# Mutating a nanobody against a helix and loop of a DUF3303 protein

The site on the target, a DUF3303 domain-containing protein from an Acidobacteriota bacterium, comprised the end of a helix and the following loop. Its side chains were mostly nonpolar, so a binder had to cover a greasy surface while accommodating polar backbone groups. All structures and binding outcomes here were computed from modelled complexes, not measured.

Target sequence: MRFLVQWEWTESTSDEEQAKTLATFVAWTPPIELSEWSSFGDGNGGFAIAETDNADDLARVTAPWAPWLRFSVRPIHPIQQAATIMQEAIEFRRSVT

Starting nanobody: QVQLQQSGGGLVQAGGSLRLSCAASGRTFKNGPIGWFRQAPGKEREFVGGIKLQFDLPTYADSVRGRFTISRDDAKATVYLQMNSLKPEDTAVYYCATIRSPGGRLRPESIDIWGQGTQVTVSS

The two are predicted to dock like this:
């Protein structure tokens, strides 16, 4: 399964803590491979894509950063597949009425 | 099997420069992190600097920032430590290191791959 892993700085994170977080990131090998690493252009946070079938992997990626980063982790899939699922759900709702 | 082969080092006068090399064998060079550590007599190994090869993103210990620079040559699978404005307190055995274990960090207790070490001696 693929997940959007998104983060932003907490309001309490100082410049010194941000610098230390960057140094830690440089020295870190993530427990799973992540792709499409990006920062938001507004200067607060970023995202990457995780692919895993084990929810513990998502926790191991995010938990080390919890003092400084707030995470949002959302499952994602191709929009074509989402459209197919949406159509199936519409048909189900029509059959109930 | 990944091994790190170091070269460079030697004796230099204070204010001088040296370049250390760390060549990888049997590994994919693109993944990093690669770090440099040093150990003076009677002291523990200390972090000097590192690079996250995936993003070409270096970081340095405060004691060497502005004097030491990490660079790479992908064709030779080699990482360099350029040491400028050397001081007698930079005298140590220098090690390059990497970690292949998922979830690990470049810390002495977590590192599973070390280079053989090279002596740097800075005379006053």
């Amino acid at each position: 399964m693929r997940f959007l892993v998104q983060w932003e700085w907490t309001e309490s994170t100082s410049d010194e803590e941000q610098a230390k977080t960057l140094a830690t990131f440089v020295a870190w090998t993530p427990p799973i491979e992540l792709s499409e690493w990006s920062s938001f252009g507004d200067g607060n946070g970023g995202f990457a894509i995780a692919e895993t079938d084990n929810a513990d992997d998502l926790a191991r990626v995010t938990a080390p950063w919890a003092p400084w980063l707030r995470f949002s982790v959302r499952p994602i899939h191709p929009i074509q597949q989402a459209a197919t699922i949406m159509q199936e759900a519409i048909e189900f709702r029509r059959s109930v009425t | 099997q990944v091994q790190l082969q170091q070269s460079g080092g030697g004796l230099v006068q204070a204010g001088g420069s040296l370049r250390l090399s760390c060549a990888a064998s049997g590994r994919t060079f693109k993944n990093g992190p690669i770090g440099w550590f040093r150990q003076a007599p009677g002291k523990e190994r200390e972090f000097v600097g590192g690079i996250k090869l995936q993003f070409d993103l270096p970081t340095y210990a405060d004691s060497v920032r502005g004097r030491f620079t990490i660079s790479r040559d992908d064709a030779k699978a080699t990482v360099y430590l350029q040491m400028n404005s050397l001081k007698p307190e930079d005298t140590a055995v220098y090690y390059c290191a990497t970690i292949r274990s998922p979830g690990g960090r470049l810390r002495p207790e977590s590192i599973d791959i070390w280079g053989q070490g090279t002596q740097v001696t800075v005379s006053s």

Numbering is sequential along each chain. Initially, the binder's CDR2 lay against target F25, V26 and W37, CDR1 touched target A27, and CDR3 formed backbone hydrogen bonds with target A27 and T29. Every mutation was made in the binder, using the best design so far as the template.

## 1. I51W/G103I/G104N/R105T

The binder with I51W/G103I/G104N/R105T was expected to bind less avidly than the template. Binder G103 and G104 had hydrogen-bonded to the backbone of target T29, while R105 rested on target T24 and I51 grazed target V26. The variant could not be placed reliably and was dropped. Side chains replacing the glycines may have obstructed the close approach of the backbones, although no mutation was isolated.

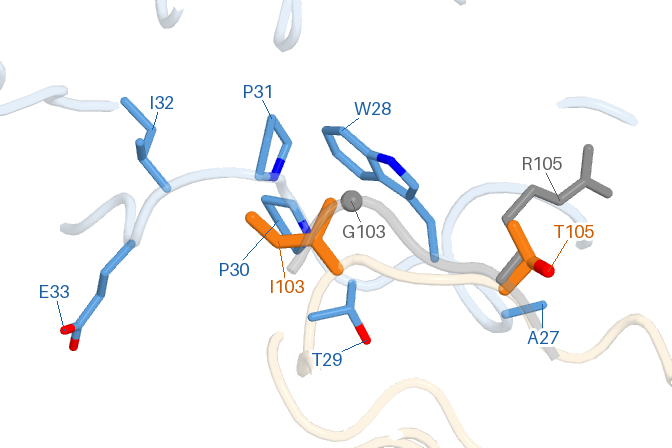
G103I and R105T are overlaid on the template's pose near target A27 to E33, with old side chains gray, new ones orange and target residues blue. Only one of the repeated predictions is pictured each time, with dashes for its possible hydrogen bonds; the text counts only contacts that most of the models share.

## 2. K52W/F55V

K52W/F55V hurt predicted binding and was discarded. Binder K52 had lain across target F25 and V26 and hydrogen-bonded to the backbone of target W28, while binder F55 met target F25 and W37. No dependable pose emerged. Tryptophan may have been too bulky to preserve the polar contact, and valine too short to reach the aromatic rings.

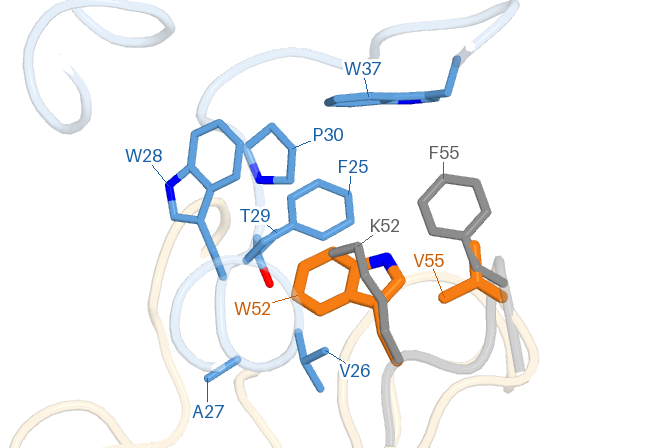
K52W and F55V are overlaid on the template's pose beside target F25, V26, W28 and W37.

## 3. G32I/G50K/T59N/L106D

G32I/G50K/T59N/L106D was modelled as probably looser than the template, which was retained. Binder G32 and G50 had only brushed target T29 and V26, respectively. Binder T59 had contacted target V26, and L106 had engaged target A27 through packing and a backbone hydrogen bond. The new arrangement was uncertain, but burying charged lysine and aspartate beside nonpolar residues would plausibly be costly.

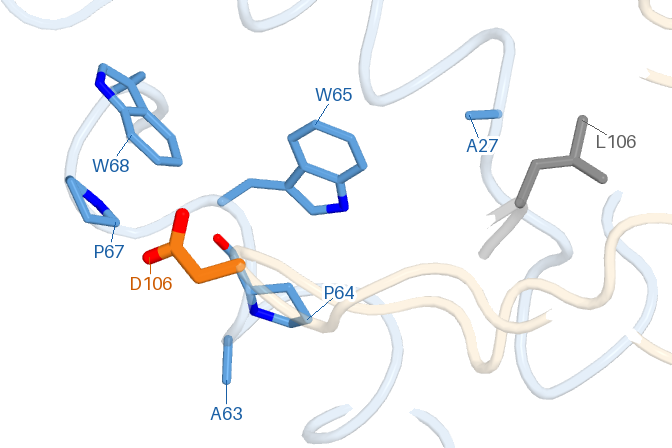
L106D is superimposed on the template's pose near target A27, W65 and W68.

## 4. L57F/G104L/L106D

Per the model, binding moved downward after L57F/G104L/L106D, and the template stood. Binder L57 had covered target F25 and V26, while G104 and L106 had bonded to the target backbone at T29 and A27. The variant had no reliable pose. Aspartate at 106 again accompanied a decline, but crowding by either enlarged side chain could also have been responsible.

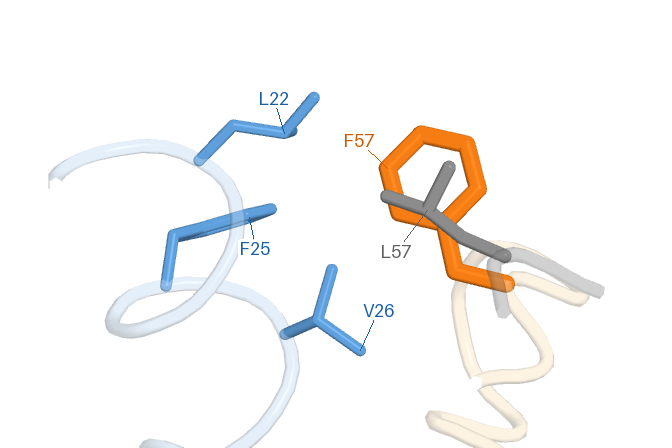
L57F is shown with target L22, F25 and V26.

## 5. R105F/L106V

The mutations R105F/L106V were made in CDR3, and the predicted outcome was a decline. The original residues had contacted target T24 and A27, and their replacements could not be located with confidence. Added hydrophobicity was evidently not sufficient. The large ring may have fitted poorly, or β-branched valine may have disturbed the backbone bond to target A27. Neither mutation was kept.

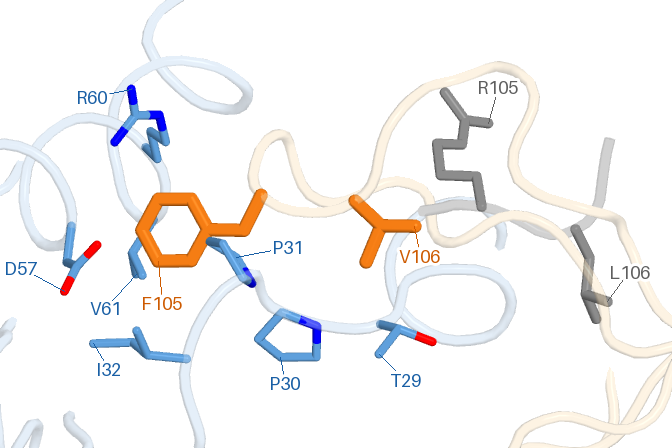
R105F and L106V are laid onto the template's pose near target T29 to I32, D57, R60 and V61.

## 6. T59I/G104S/R105I

The T59I/G104S/R105I form was predicted to grip the target more tightly and became the template. Binder I59 reached target A23 as well as V26, and binder I105 added target A27 to the existing T24 contact. Binder S104 preserved the backbone bond to target T29, while unchanged K52 gained a hydrogen bond to the backbone of target F25. Broader aliphatic coverage of the helix was a plausible cause, although the contributions were not separated.

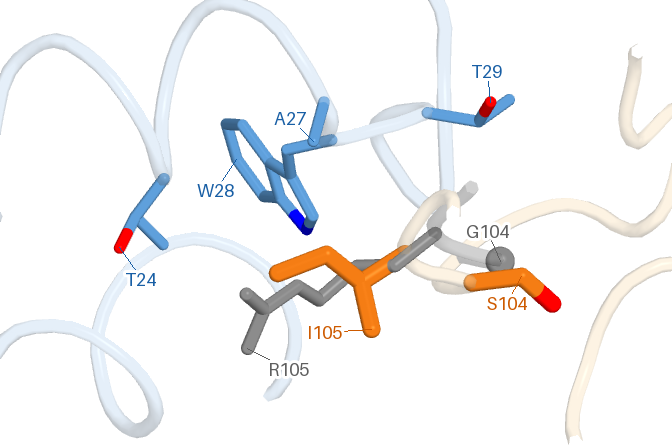
R105I and G104S are shown with target T24, A27, W28 and T29.

## 7. P58T/I59T

The binder with P58T/I59T was expected to bind more avidly than the template and replaced it. Restored T59 still contacted target A23 and V26, so that packing did not require isoleucine. Binder T58 only skimmed target V26, where proline had made no lasting contact.

Elsewhere, binder I99 and P102 gained packing against target T29 and P30, respectively, and I105 formed a backbone bond with target A27. Binder L57 lost target V26, and the backbone bonds from G103 to target P30 and from S104 to target T29 disappeared. Removing proline may have let the binder settle differently, but these mixed changes did not clearly explain the gain.

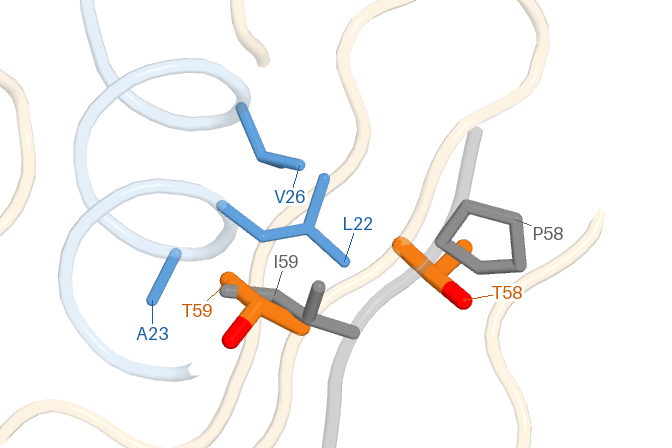
I59T and P58T are shown beside target L22, A23 and V26.

## 8. G50I/K52N

G50I/K52N helped predicted binding, and both mutations were carried forward. Where glycine had scarcely reached target V26, I50 packed against target V26 and A27. Binder N52 hydrogen-bonded to the backbone of target V26 instead of W28, keeping the V26 packing but giving up that on F25. Binder L57 regained target V26, while binder N31 lost a hydrogen bond to target E33.

Isoleucine probably filled a gap beside the nonpolar end of the helix, and the short amide could satisfy the backbone without burying a charge. Neither mutation was tested alone.

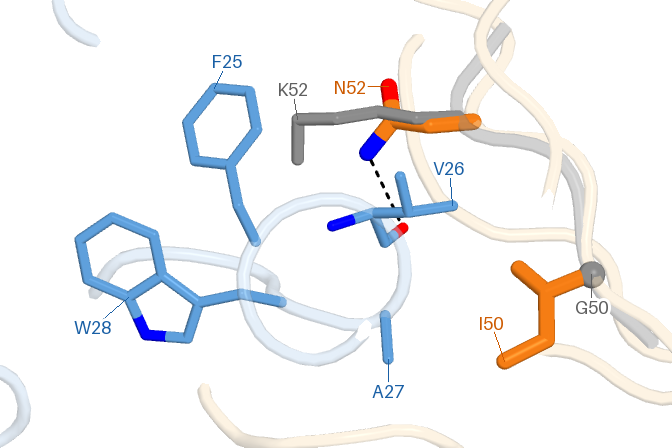
K52N and G50I are shown with target F25, V26, A27 and W28.

## 9. I34M/I99F/P102K/P108V

After I34M/I99F/P102K/P108V, modelled binding moved upward, making this variant the template. Binder F99 retained the contact with target T29, and K102 kept target P31 but not P30. Binder positions 34 and 108 made no persistent target contact before or after.

The backbone bonds from binder G103 to target P30 and from S104 to target T29 returned. Binder I105 gained packing on target W28 but lost its backbone bond to target A27, and L106 lost its packing there. The mutations may together have reshaped CDR3 to follow the target loop more closely.

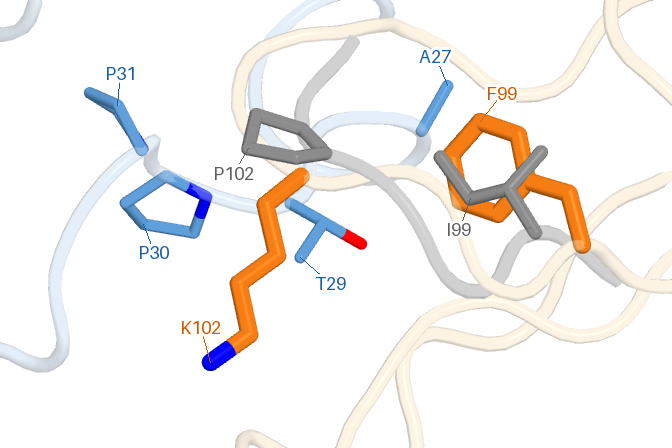
P102K and I99F are shown with target A27, T29, P30 and P31.

## 10. F55W/L57N/K102G/I105F

The mutations F55W/L57N/K102G/I105F were introduced, and the predicted outcome was a steep decline. Binder F55 and L57 had together covered target F25, V26 and W37, while K102 met target P31 and I105 met target A27 and W28. No credible pose remained, and the variant was discarded. Asparagine may have removed nonpolar coverage, while the larger rings may have crowded the interface.

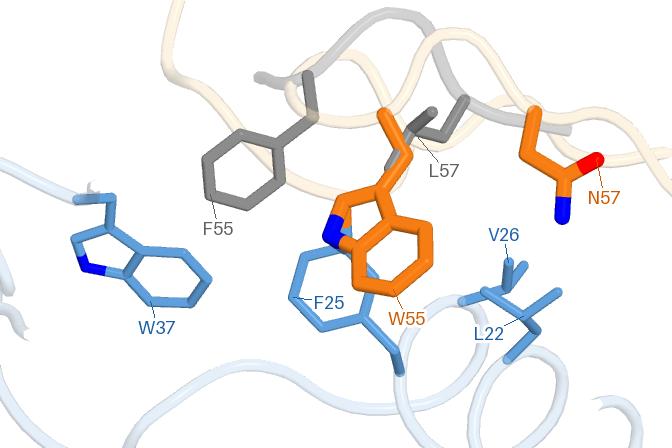
F55W and L57N are shown with target L22, F25, V26 and W37.

## 11. F55Q/S104V/I105V

The F55Q/S104V/I105V form was predicted to grip far less tightly than the template and was dropped. Its placement was unresolved. Glutamine removed the ring that had met target F25 and W37, a likely source of loss. Valine at 104 might also have strained the backbone bond to target T29, and valine at 105 offered less surface to target A27 and W28.

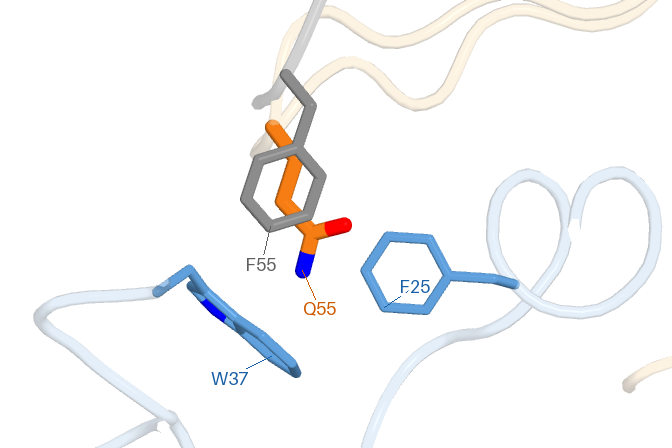
F55Q is shown beside target F25 and W37.

## 12. N52S/F55H/L57N/F99L

The binder with N52S/F55H/L57N/F99L was expected to bind much less avidly, leaving the template unchanged. Without a trustworthy pose, the cause could only be inferred. Histidine and asparagine made the binder surface facing target F25 more polar, serine may have fallen short of the target V26 backbone, and leucine replaced the ring that had rested on target T29.

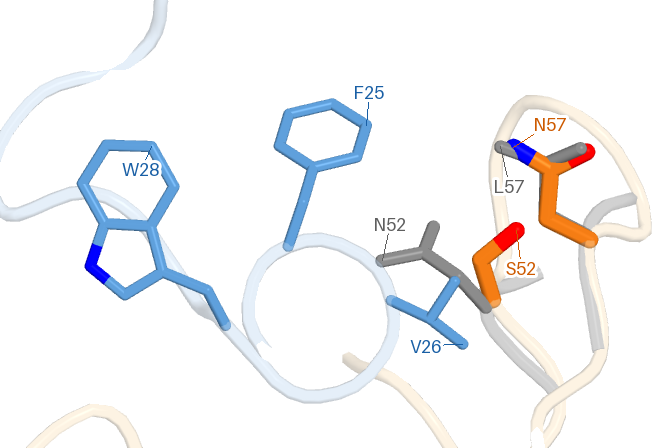
N52S and L57N are overlaid on the template's pose near target F25, V26 and W28.

## 13. P33M/N52Y/F55I

P33M/N52Y/F55I severely hurt predicted binding and was not retained. Binder P33 had sat against target A27 and W28, and N52 had bonded to the target V26 backbone. The model found no convincing arrangement. Methionine and tyrosine may have been too large for these positions, and isoleucine, although nonpolar, lacked the flat face that F55 had presented to target F25 and W37.

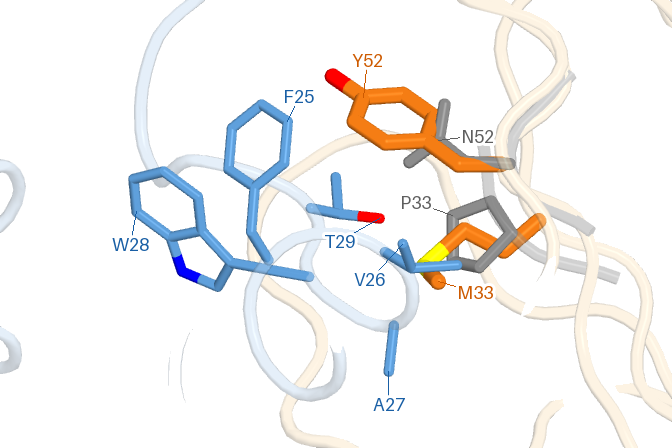
N52Y and P33M are superimposed on the template's pose beside target F25 to T29.

## 14. P33F/G103Q

P33F/G103Q was modelled as probably far looser than the template and was set aside. Binder G103 had formed backbone bonds with target T29 and P30, and P33 had fitted against target A27 and W28. The new contacts could not be established. Both mutations enlarged compact residues, suggesting that at least one position had little spare room or needed its original backbone geometry.

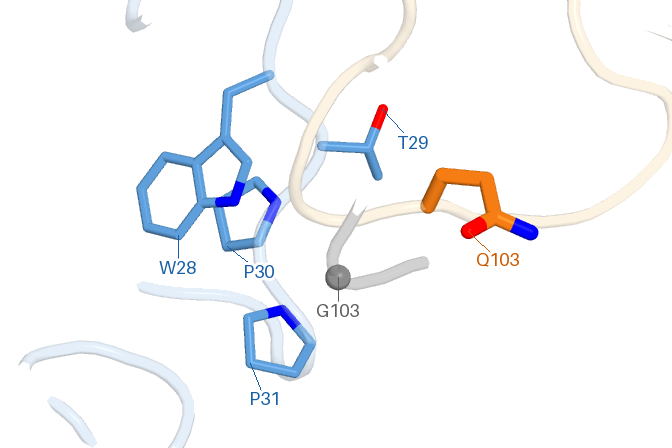
G103Q is laid onto the template's pose near target W28, T29, P30 and P31.

## 15. K30S/N31T/R100E

Per the model, binding after K30S/N31T/R100E moved neither up nor down appreciably, so the template was kept. None of these positions contacted the target steadily in either form, although binder I105 picked up packing on target T24. The substantial change in charge was probably tolerated because it lay outside the contact surface.

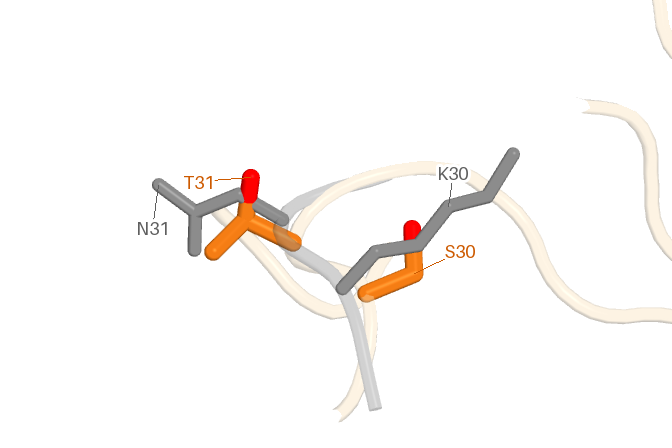
K30S and N31T are shown with no target residue close enough to be drawn.

## 16. P33A/L57W/T58R/F99I

The mutations P33A/L57W/T58R/F99I were made, and computed binding declined sharply, with no reliable pose. Alanine trimmed the residue facing target A27 and W28, tryptophan added bulk beside target F25 and V26, and arginine brought charge near target V26. Isoleucine at 99 had contacted target T29 in earlier templates, making it a less obvious cause. The variant was discarded.

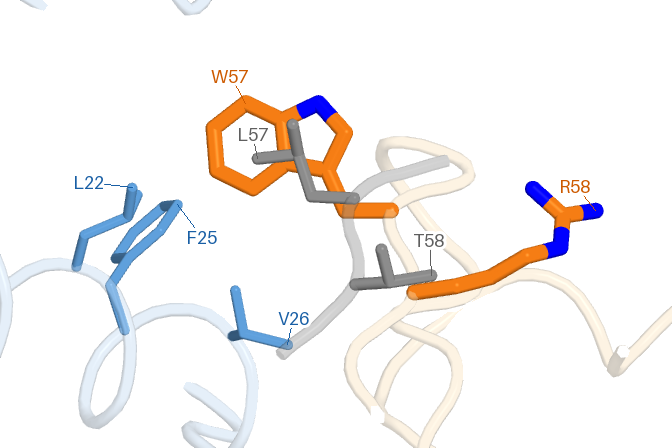
L57W and T58R are shown with target L22, F25 and V26.

## The final design and the target's preferences

Variant 9 was the best overall, differing from the start by I34M/G50I/K52N/P58T/I99F/P102K/G104S/R105I/P108V. Its predicted binding was far better than that of the starting nanobody, and its interface was modelled with moderate confidence.

Final sequence: QVQLQQSGGGLVQAGGSLRLSCAASGRTFKNGPMGWFRQAPGKEREFVGIINLQFDLTTYADSVRGRFTISRDDAKATVYLQMNSLKPEDTAVYYCATFRSKGSILRVESIDIWGQGTQVTVSS

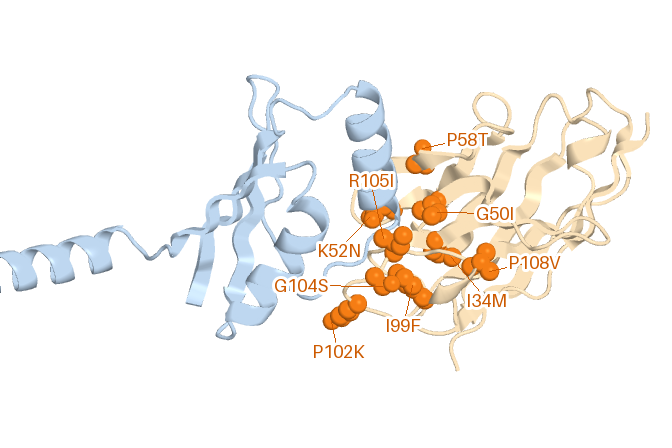
The final complex is shown with the target pale blue, the binder pale orange and side chains that differ from the start as orange spheres.

The predictions favored fitted nonpolar coverage of the target helix and neighbouring tryptophans. On the binder, this meant compact P33, aliphatic I50, L57 and I105, threonine at 59, and a phenyl ring at 55 against target F25 and W37. They also favored hydrogen bonds to the target backbone, from the short amide of binder N52 and the main chain of G103, S104 and L106. Small residues at 103 and 104 appeared to suit the target loop, while binder F99 and K102 packed against target T29 and P31.

The predictions disfavored variants that replaced binder P33, F55, L57, G103 or L106, put aromatic rings at 52 or 105, or placed charge at 50. Because mutations were always combined, these preferences remained inferences about individual positions.